User: The target is a bacterial extradiol dioxygenase.

Target sequence: MIAGIAHTALVVREYEEAIDFYCGKLGFIVVEDAQLKNKRWIRLRAPGRKGSEILLSRAVDDKQRASIGNQTGGRVLFFLHTDDFDSDYARFRAAGIEFTEGPWEESYGKVAVFKDLYGNRIDLIEPRTQGEAAVR

Starting nanobody, numbered sequentially along the chain: QVQLVESGGGVVQPGRSLRLSCAASGFTFSTAGMGWYRQAPGKQRELVASIYSPGGPINYADSVKGRFTISRDNSKNTMYLQMNSLKPEDTAVYYCAKLYRLFGETSYYWGQGTQVTVSS

In silico complex, binder last:
């Protein structure tokens, strides 16, 4: 039985700028940063300790460099859940993060769209709490 | 159901102004993302301007920046487009849209459109 997705790769130009963004601005946590013989192994985890980790993958050839900021052909790369949309939205804007769409309130929750440092699109979502009425 | 009714279109000379209105009903207007789109004959519908909840971005197409202003009045459930310094290239049917986000994609509820014609 497949137990889960251990890591999702993020193709980056340089490790430090990606750490500055994902950890310094978004609040992700470096859970491992190991220098191996010919590669660096960096794993990031969301502060809520849920979901898959991000594995940083530095681009080393032209094909990989062309995918930076465009891993999904311009669609959303990550859907990030928050337990306090207004707080995180304000904090990300104060950190200079570019929000391109939203905020909206939808039946499933609050949502806005921002770009990471490379232009990857990311949805910030506060899921609506499912009450007894919503289930029925 | 979502209802969007555009008004304020017409025929004007270049350099003049028009103000479009979109009366909205059937949804919570104050938290909705809204936009103006336009479609010239034989062309694809394109974004003119979009507006979200207070504090969100206001976006404009490059071709209208500095000339058009989008706004909303949540007490009247109405969105506006002030179009100044109109050019023949602005000739199109203008559509009000209610935006919604699902599965990482933005989709639209459309009004019926209002014609704007700029001719010398």
């Amino acid at each position: 039985m497949i137990a889960g997705i251990a890591h999702t790769a993020l193709v980056v130009r340089e490790y430090e700028e990606a750490i500055d963004f994902y950890c310094g601005k978004l609040g992700f946590i470096v859970v491992e940063d190991a220098q191996l013989k010919n590669k660096r192994w960096i794993r990031l985890r969301a502060p809520g300790r849920k979901g898959s980790e991000i594995l940083l993958s530095r681009a080393v050839d032209d094909k990989q460099r062309a995918s930076i900021g465009n891993q999904t052909g311009g669609r959303v790369l990550f859907f990030l859940h928050t337990d306090d949309f207004d707080s995180d939205y304000a904090r990300f804007r104060a950190a200079g993060i570019e929000f391109t769409e939203g905020p909206w309130e939808e039946s499933y929750g609050k949502v806005a769209v921002f770009k990471d440092l490379y232009g990857n699109r990311i949805d910030l979502i506060e899921p609506r709490t499912q009450g007894e009425a919503a289930v029925r | 159901q979502v209802q969007l009714v555009e008004s304020g279109g017409g025929v004007v000379q270049p350099g003049r102004s028009l103000r479009l209105s979109c009366a909205a009903s059937g949804f919570t207007f104050s938290t909705a993302g809204m936009g103006w789109y336009r479609q010239a004959p034989g062309k694809q519908r394109e974004l003119v301007a979009s507006i979200y909840s207070p504090g969100g971005p206001i976006n404009y197409a490059d071709s209208v920046k500095g000339r058009f202003t989008i706004s909303r009045d949540n007490s009247k459930n109405t969105m506006y487009l002030q179009m100044n310094s109109l050019k023949p290239e602005d000739t199109a049917v203008y559509y009000c849209a209610k935006l919604y986000r699902l599965f990482g994609e933005t989709s639209y509820y459309w009004g019926q459109g209002t014609q704007v014609t700029v001719s010398s």

All structures and binding outcomes here are computed, not measured. What does Y52Q+L99Y+R101I do to the binder?

Advisor: Binder Y52 lies against target E101, G102 and W104, and binder L99 also meets W104. Binder R101 forms salt bridges with target E101 and D123, rests on W104, V111 and V113, and makes backbone hydrogen bonds to E106 and Y108. The mutant is predicted to bind far worse, with no reliable placement on the target. Losing both aromatic packing and charge pairing may be responsible, but no single swap can be blamed.

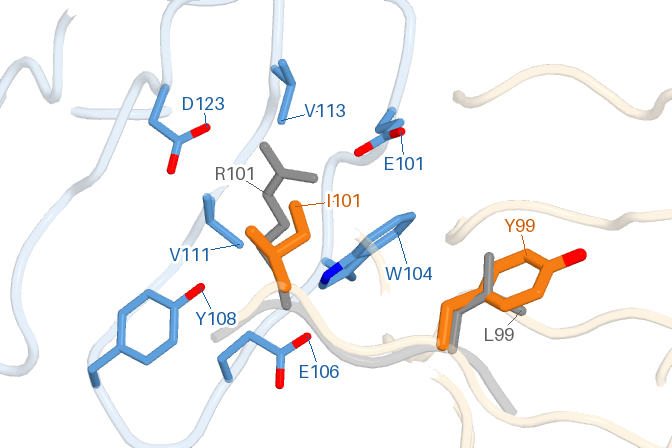
R101I and L99Y near target E101, W104 and D123, with old side chains gray, new ones orange and target residues blue. These views use one predicted model apiece and draw its polar contacts as dashes; the text follows the consensus of the predictions, so the two can differ.

User: What about R101H+F103L+E105D?

Advisor: Alongside R101 in CDR3, binder F103 grazes target F79, and binder E105 pairs with target R75. This is computed to be unfavorable, and the new contacts are too uncertain to describe. Histidine and aspartate may be too short to preserve the salt bridges, and histidine is mostly uncharged.

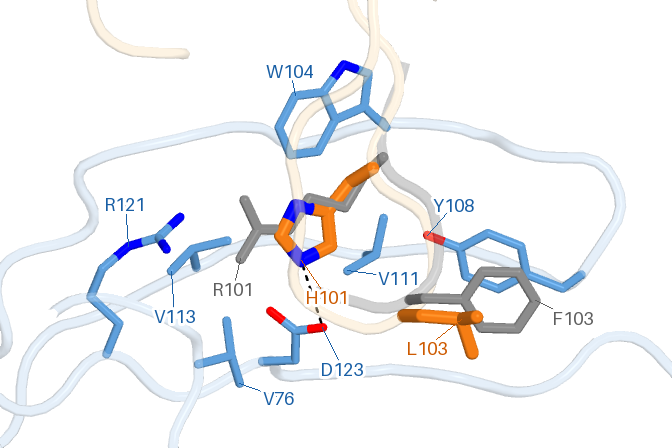
R101H and F103L near target W104, Y108, R121 and D123.

User: And F103L alone?

Advisor: Binder F103 has only that glancing contact with target F79, and predicted binding is about the same. Leucine brushes target F79 and R136. This suggests that the previous loss comes from R101H, E105D or both.

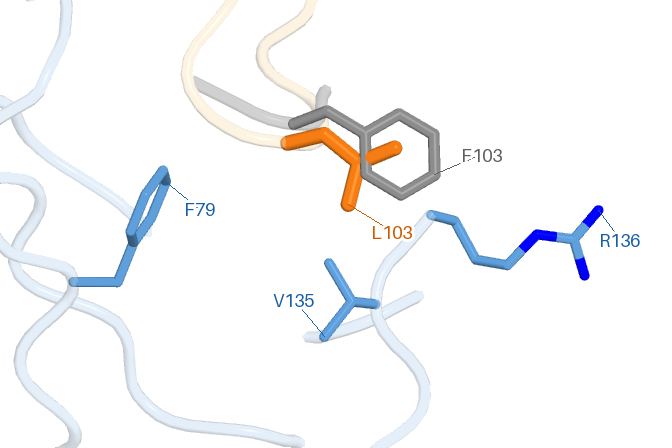
F103L beside target F79, V135 and R136.

User: What does S53T do?

Advisor: Binder S53, in CDR2, touches target P103 and hydrogen-bonds to its backbone. The swap is a predicted gain and becomes the baseline. Threonine keeps that bond and adds a backbone-to-backbone bond with P103, although binder L99 loses its contacts with target W104, and binder L102 leaves target Y108. The branched side chain may steady the loop in a shape suited to backbone pairing.

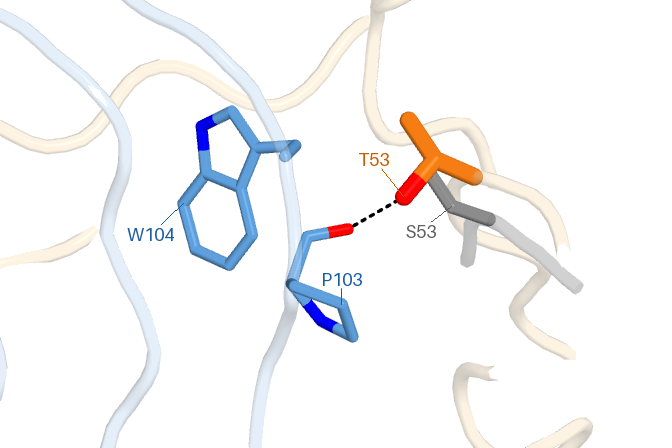
S53T beside target P103 and W104.

User: How does Y52D+L102I+T106L fare on that baseline?

Advisor: Binder Y52 covers target E101, G102 and W104, binder L102 now touches target R136, and binder T106 hydrogen-bonds to target E101. The modelled interaction gets much weaker, and no dependable pose emerges. Aspartate may repel target E101, and leucine lacks threonine's hydrogen-bonding hydroxyl, but the effects cannot be separated.

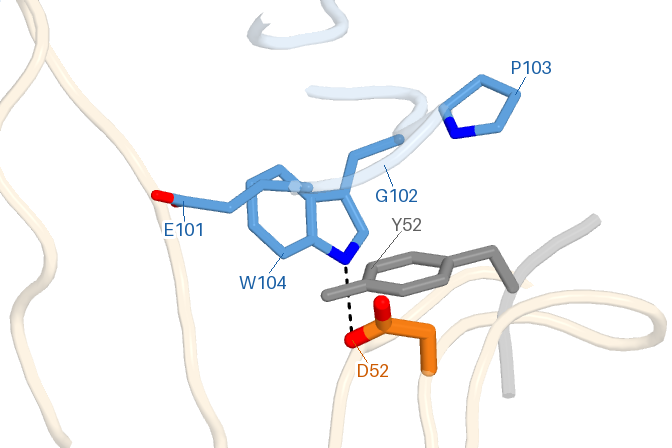
Y52D near target E101, G102, P103 and W104.

User: What about A32G+G55R+P57E?

Advisor: All three make only light contact: binder A32 with target W104, G55 with target Y89 and R93, and P57 with target Y89, F99 and G102. The mutant is predicted to bind worse. Binder R55 and E57 form salt bridges with target D86 and R93 respectively, and both touch P103, while binder G32 has no lasting contact. Despite some added packing elsewhere, the hydrogen bonds from binder T31 to target E105 and from binder T53 to target P103 disappear. The new charge pairs apparently cannot make up for lost backbone pairing.

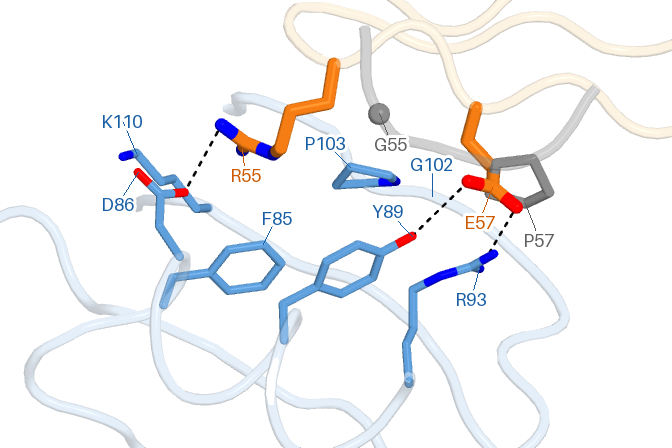
P57E and G55R near target D86, Y89, R93 and P103.

User: What happens with F103G?

Advisor: The binder's ring only skims target F79, and removing it leaves predicted binding essentially unchanged. Glycine is just as marginal there, so the side chain seems dispensable. The baseline still carries only S53T.

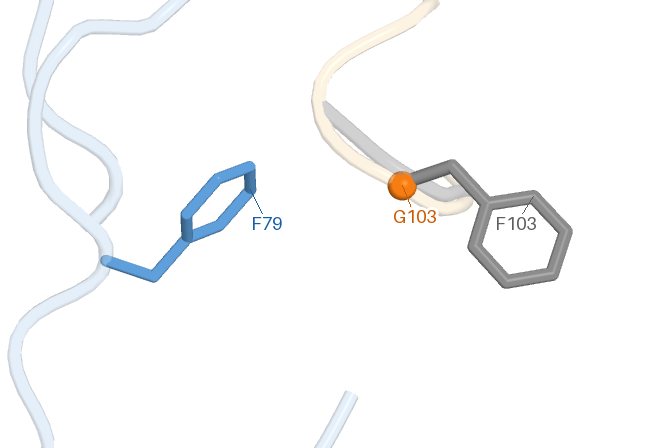
F103G beside target F79.

User: And G33W?

Advisor: Binder G33, in CDR1, lightly touches target W104. The swap brings a large predicted loss, with no trustworthy bound arrangement. There is probably no room for so bulky a ring beside the target's tryptophan.

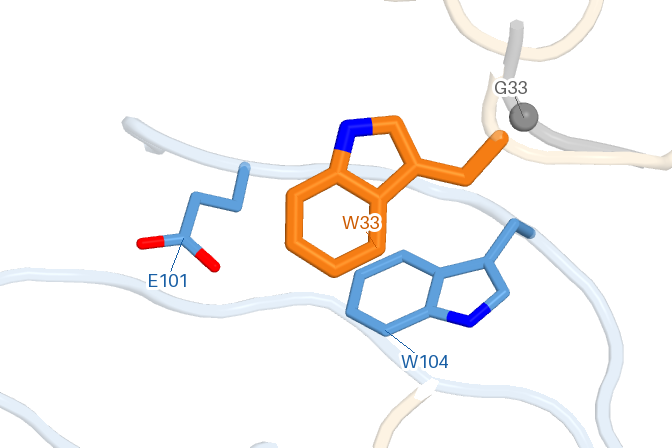
G33W near target E101 and W104.

User: How does Y52S compare?

Advisor: The binder's tyrosine spans target E101, G102 and W104. Serine is computed to be unfavorable. It touches target G102 and P103 but no longer E101 or W104. Binder L99 regains packing with target W104, and binder R101 adds some with target D123, but these seem not to replace the ring's broad surface.

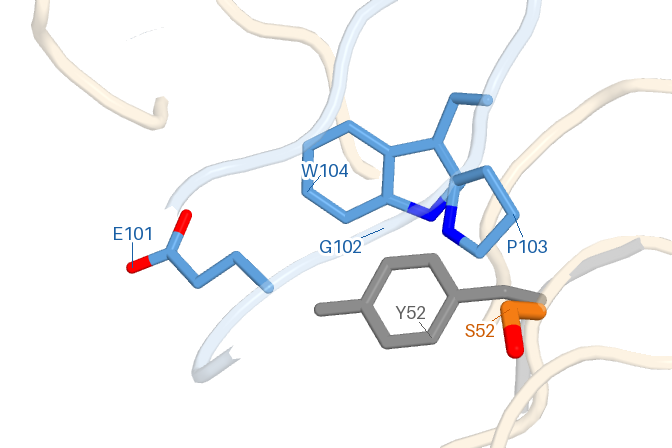
Y52S near target E101, G102, P103 and W104.

User: What about R101K?

Advisor: Binder R101 bridges target E101 and D123 while lying across W104, V111 and V113. The modelled interaction gets weaker. Lysine keeps the salt bridges and backbone hydrogen bonds but loses target V111. Positive charge alone thus appears insufficient, and arginine's wider, flat tip may fill this site better.

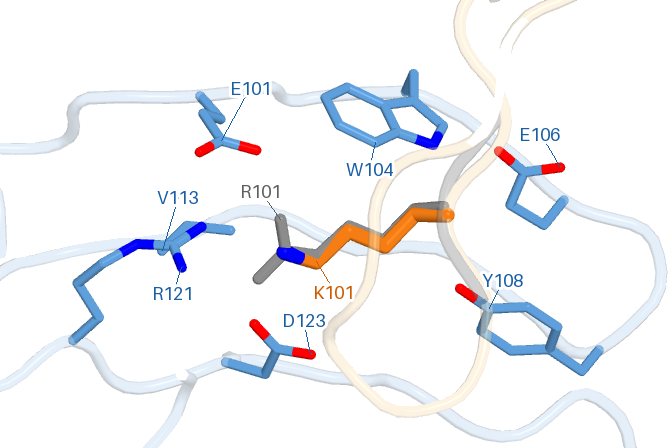
R101K among target E101, W104, V113 and D123.

User: And A32S?

Advisor: Binder A32 just reaches target W104. The prediction is about level, so the baseline stays. Serine makes the same faint contact, and its hydroxyl finds no partner on the target.

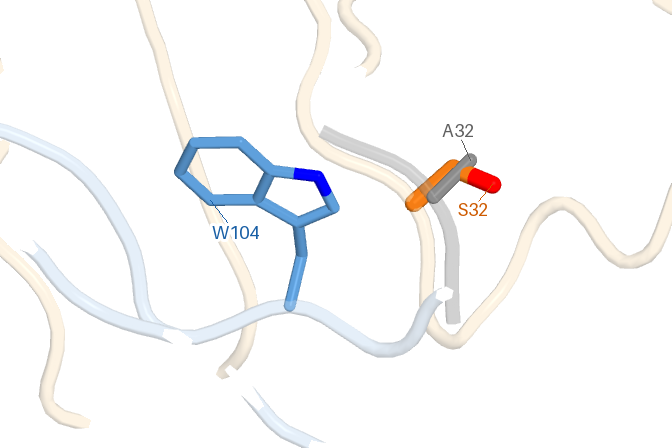
A32S beside target W104.

User: What does Y52R do?

Advisor: It replaces the binder ring resting on target E101, G102 and W104, and is predicted to bind worse. Arginine gains a salt bridge with target E101 and backbone hydrogen bonds with G102 and W104. However, the binder shifts: its T53 and P54 find new packing, but T31 leaves target E105, and T53 loses its backbone-to-backbone bond with target P103. That rearrangement and the missing ring probably outweigh the new bonds.

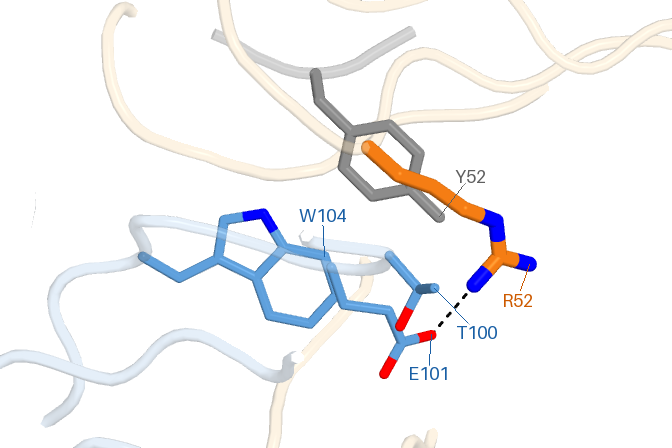
Y52R near target T100, E101 and W104, with the old binder laid onto the new pose.

User: How about G33A+P57L+F103G?

Advisor: Binder G33 grazes target W104, P57 brushes target Y89, F99 and G102, and F103 skims target F79. The mutant is computed to be favorable, and all three swaps join S53T in the baseline. Binder A33 and T53 now sit against target W104. Binder L57 lies along target F99, T100 and E101 and pairs backbones with G102, while binder G103 stays peripheral.

A methyl group plausibly fits at binder position 33 where tryptophan cannot, and leucine offers both a nonpolar surface and the backbone NH that proline lacks. Since F103G alone is neutral, the gain likely comes from G33A, P57L or both.

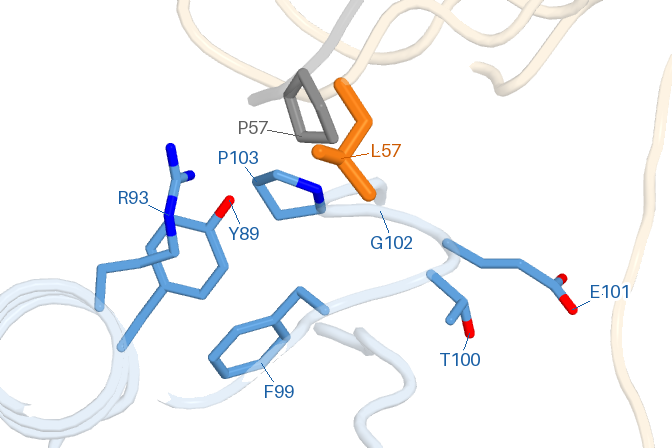
P57L near target F99, T100, E101 and G102.

User: What does P54G do to this baseline?

Advisor: Binder P54 has no consistent contact with the target, and the modelled interaction hardly changes. Glycine makes none either, so this part of CDR2 seems to tolerate extra flexibility. The baseline keeps proline.

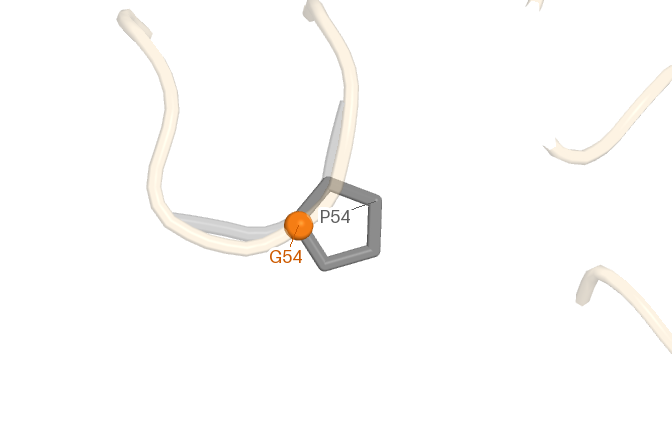
P54G, with no target residue close enough to be drawn.

User: And Y52G?

Advisor: Binder Y52 now covers target E101, G102, P103 and W104. The predicted loss is large, and the binder cannot be placed with confidence. Glycine removes the whole side chain and may also loosen the loop, which could explain a heavier cost than serine or arginine incurs on the earlier baseline.

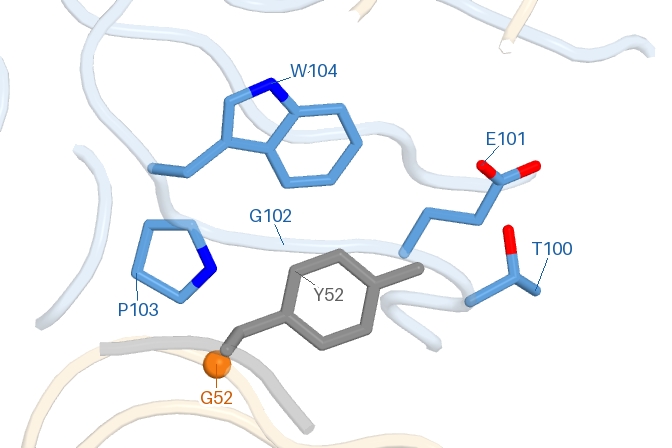
Y52G near target E101, G102, P103 and W104.

User: What about G56T?

Advisor: Binder G56 sits lightly against target Y89, G102 and P103. The mutant is predicted to bind worse. Threonine presses on target P103, but neighboring binder L57 loses its packing with target F99 and its backbone bond with G102. Glycine may allow a turn or close approach that holds L57 in place.

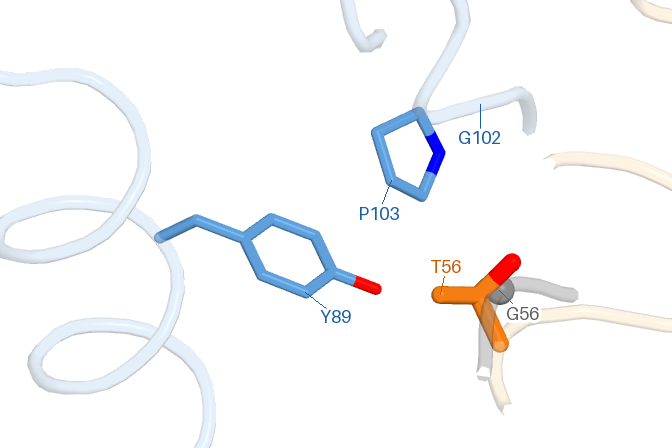
G56T near target Y89, G102 and P103.

User: Which design is best overall?

Advisor: It is G33A+S53T+P57L+F103G, which is predicted to bind far better than the starting nanobody, with moderate confidence in the modelled interface.

Final sequence: QVQLVESGGGVVQPGRSLRLSCAASGFTFSTAAMGWYRQAPGKQRELVASIYTPGGLINYADSVKGRFTISRDNSKNTMYLQMNSLKPEDTAVYYCAKLYRLGGETSYYWGQGTQVTVSS

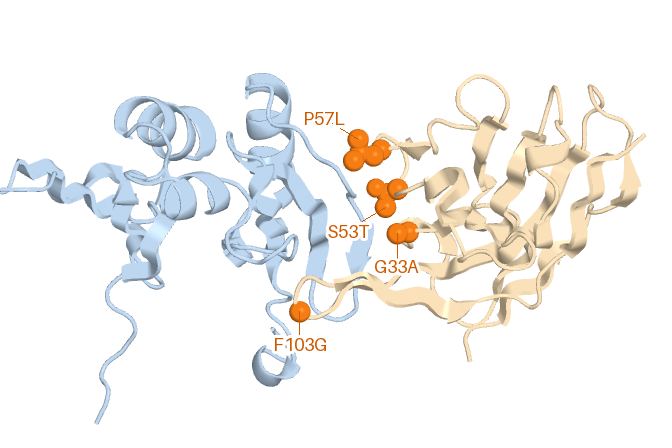
The final complex, with the target pale blue, the binder pale orange and side chains that differ from the start as orange spheres.

User: What does this target want from a binder?

Advisor: The predictions favor a binder that follows target F99 through E105, pairing with its backbone and surrounding W104. Binder T31, T53 and L57 pair backbones with target E105, P103 and G102 respectively, and binder N59 hydrogen-bonds to the backbone of target T100.

The clearest side-chain preferences in the binder are tyrosine at 52, for broad aromatic packing, and arginine at 101, which combines packing with salt bridges to target E101 and D123. Threonine is favored over serine at binder position 53, and glycine over threonine at 56. A small alanine at 33 and a nonpolar leucine at 57 are favored in combination. Binder E105 and T106 supply polar contacts to target R75 and E101, though neither is swapped alone. Binder positions 32, 54 and 103 tolerate the single swaps tried.

The predictions argue against great bulk at binder position 33, removing the ring at 52, replacing R101 even with lysine, and adding salt bridges at the expense of backbone pairing.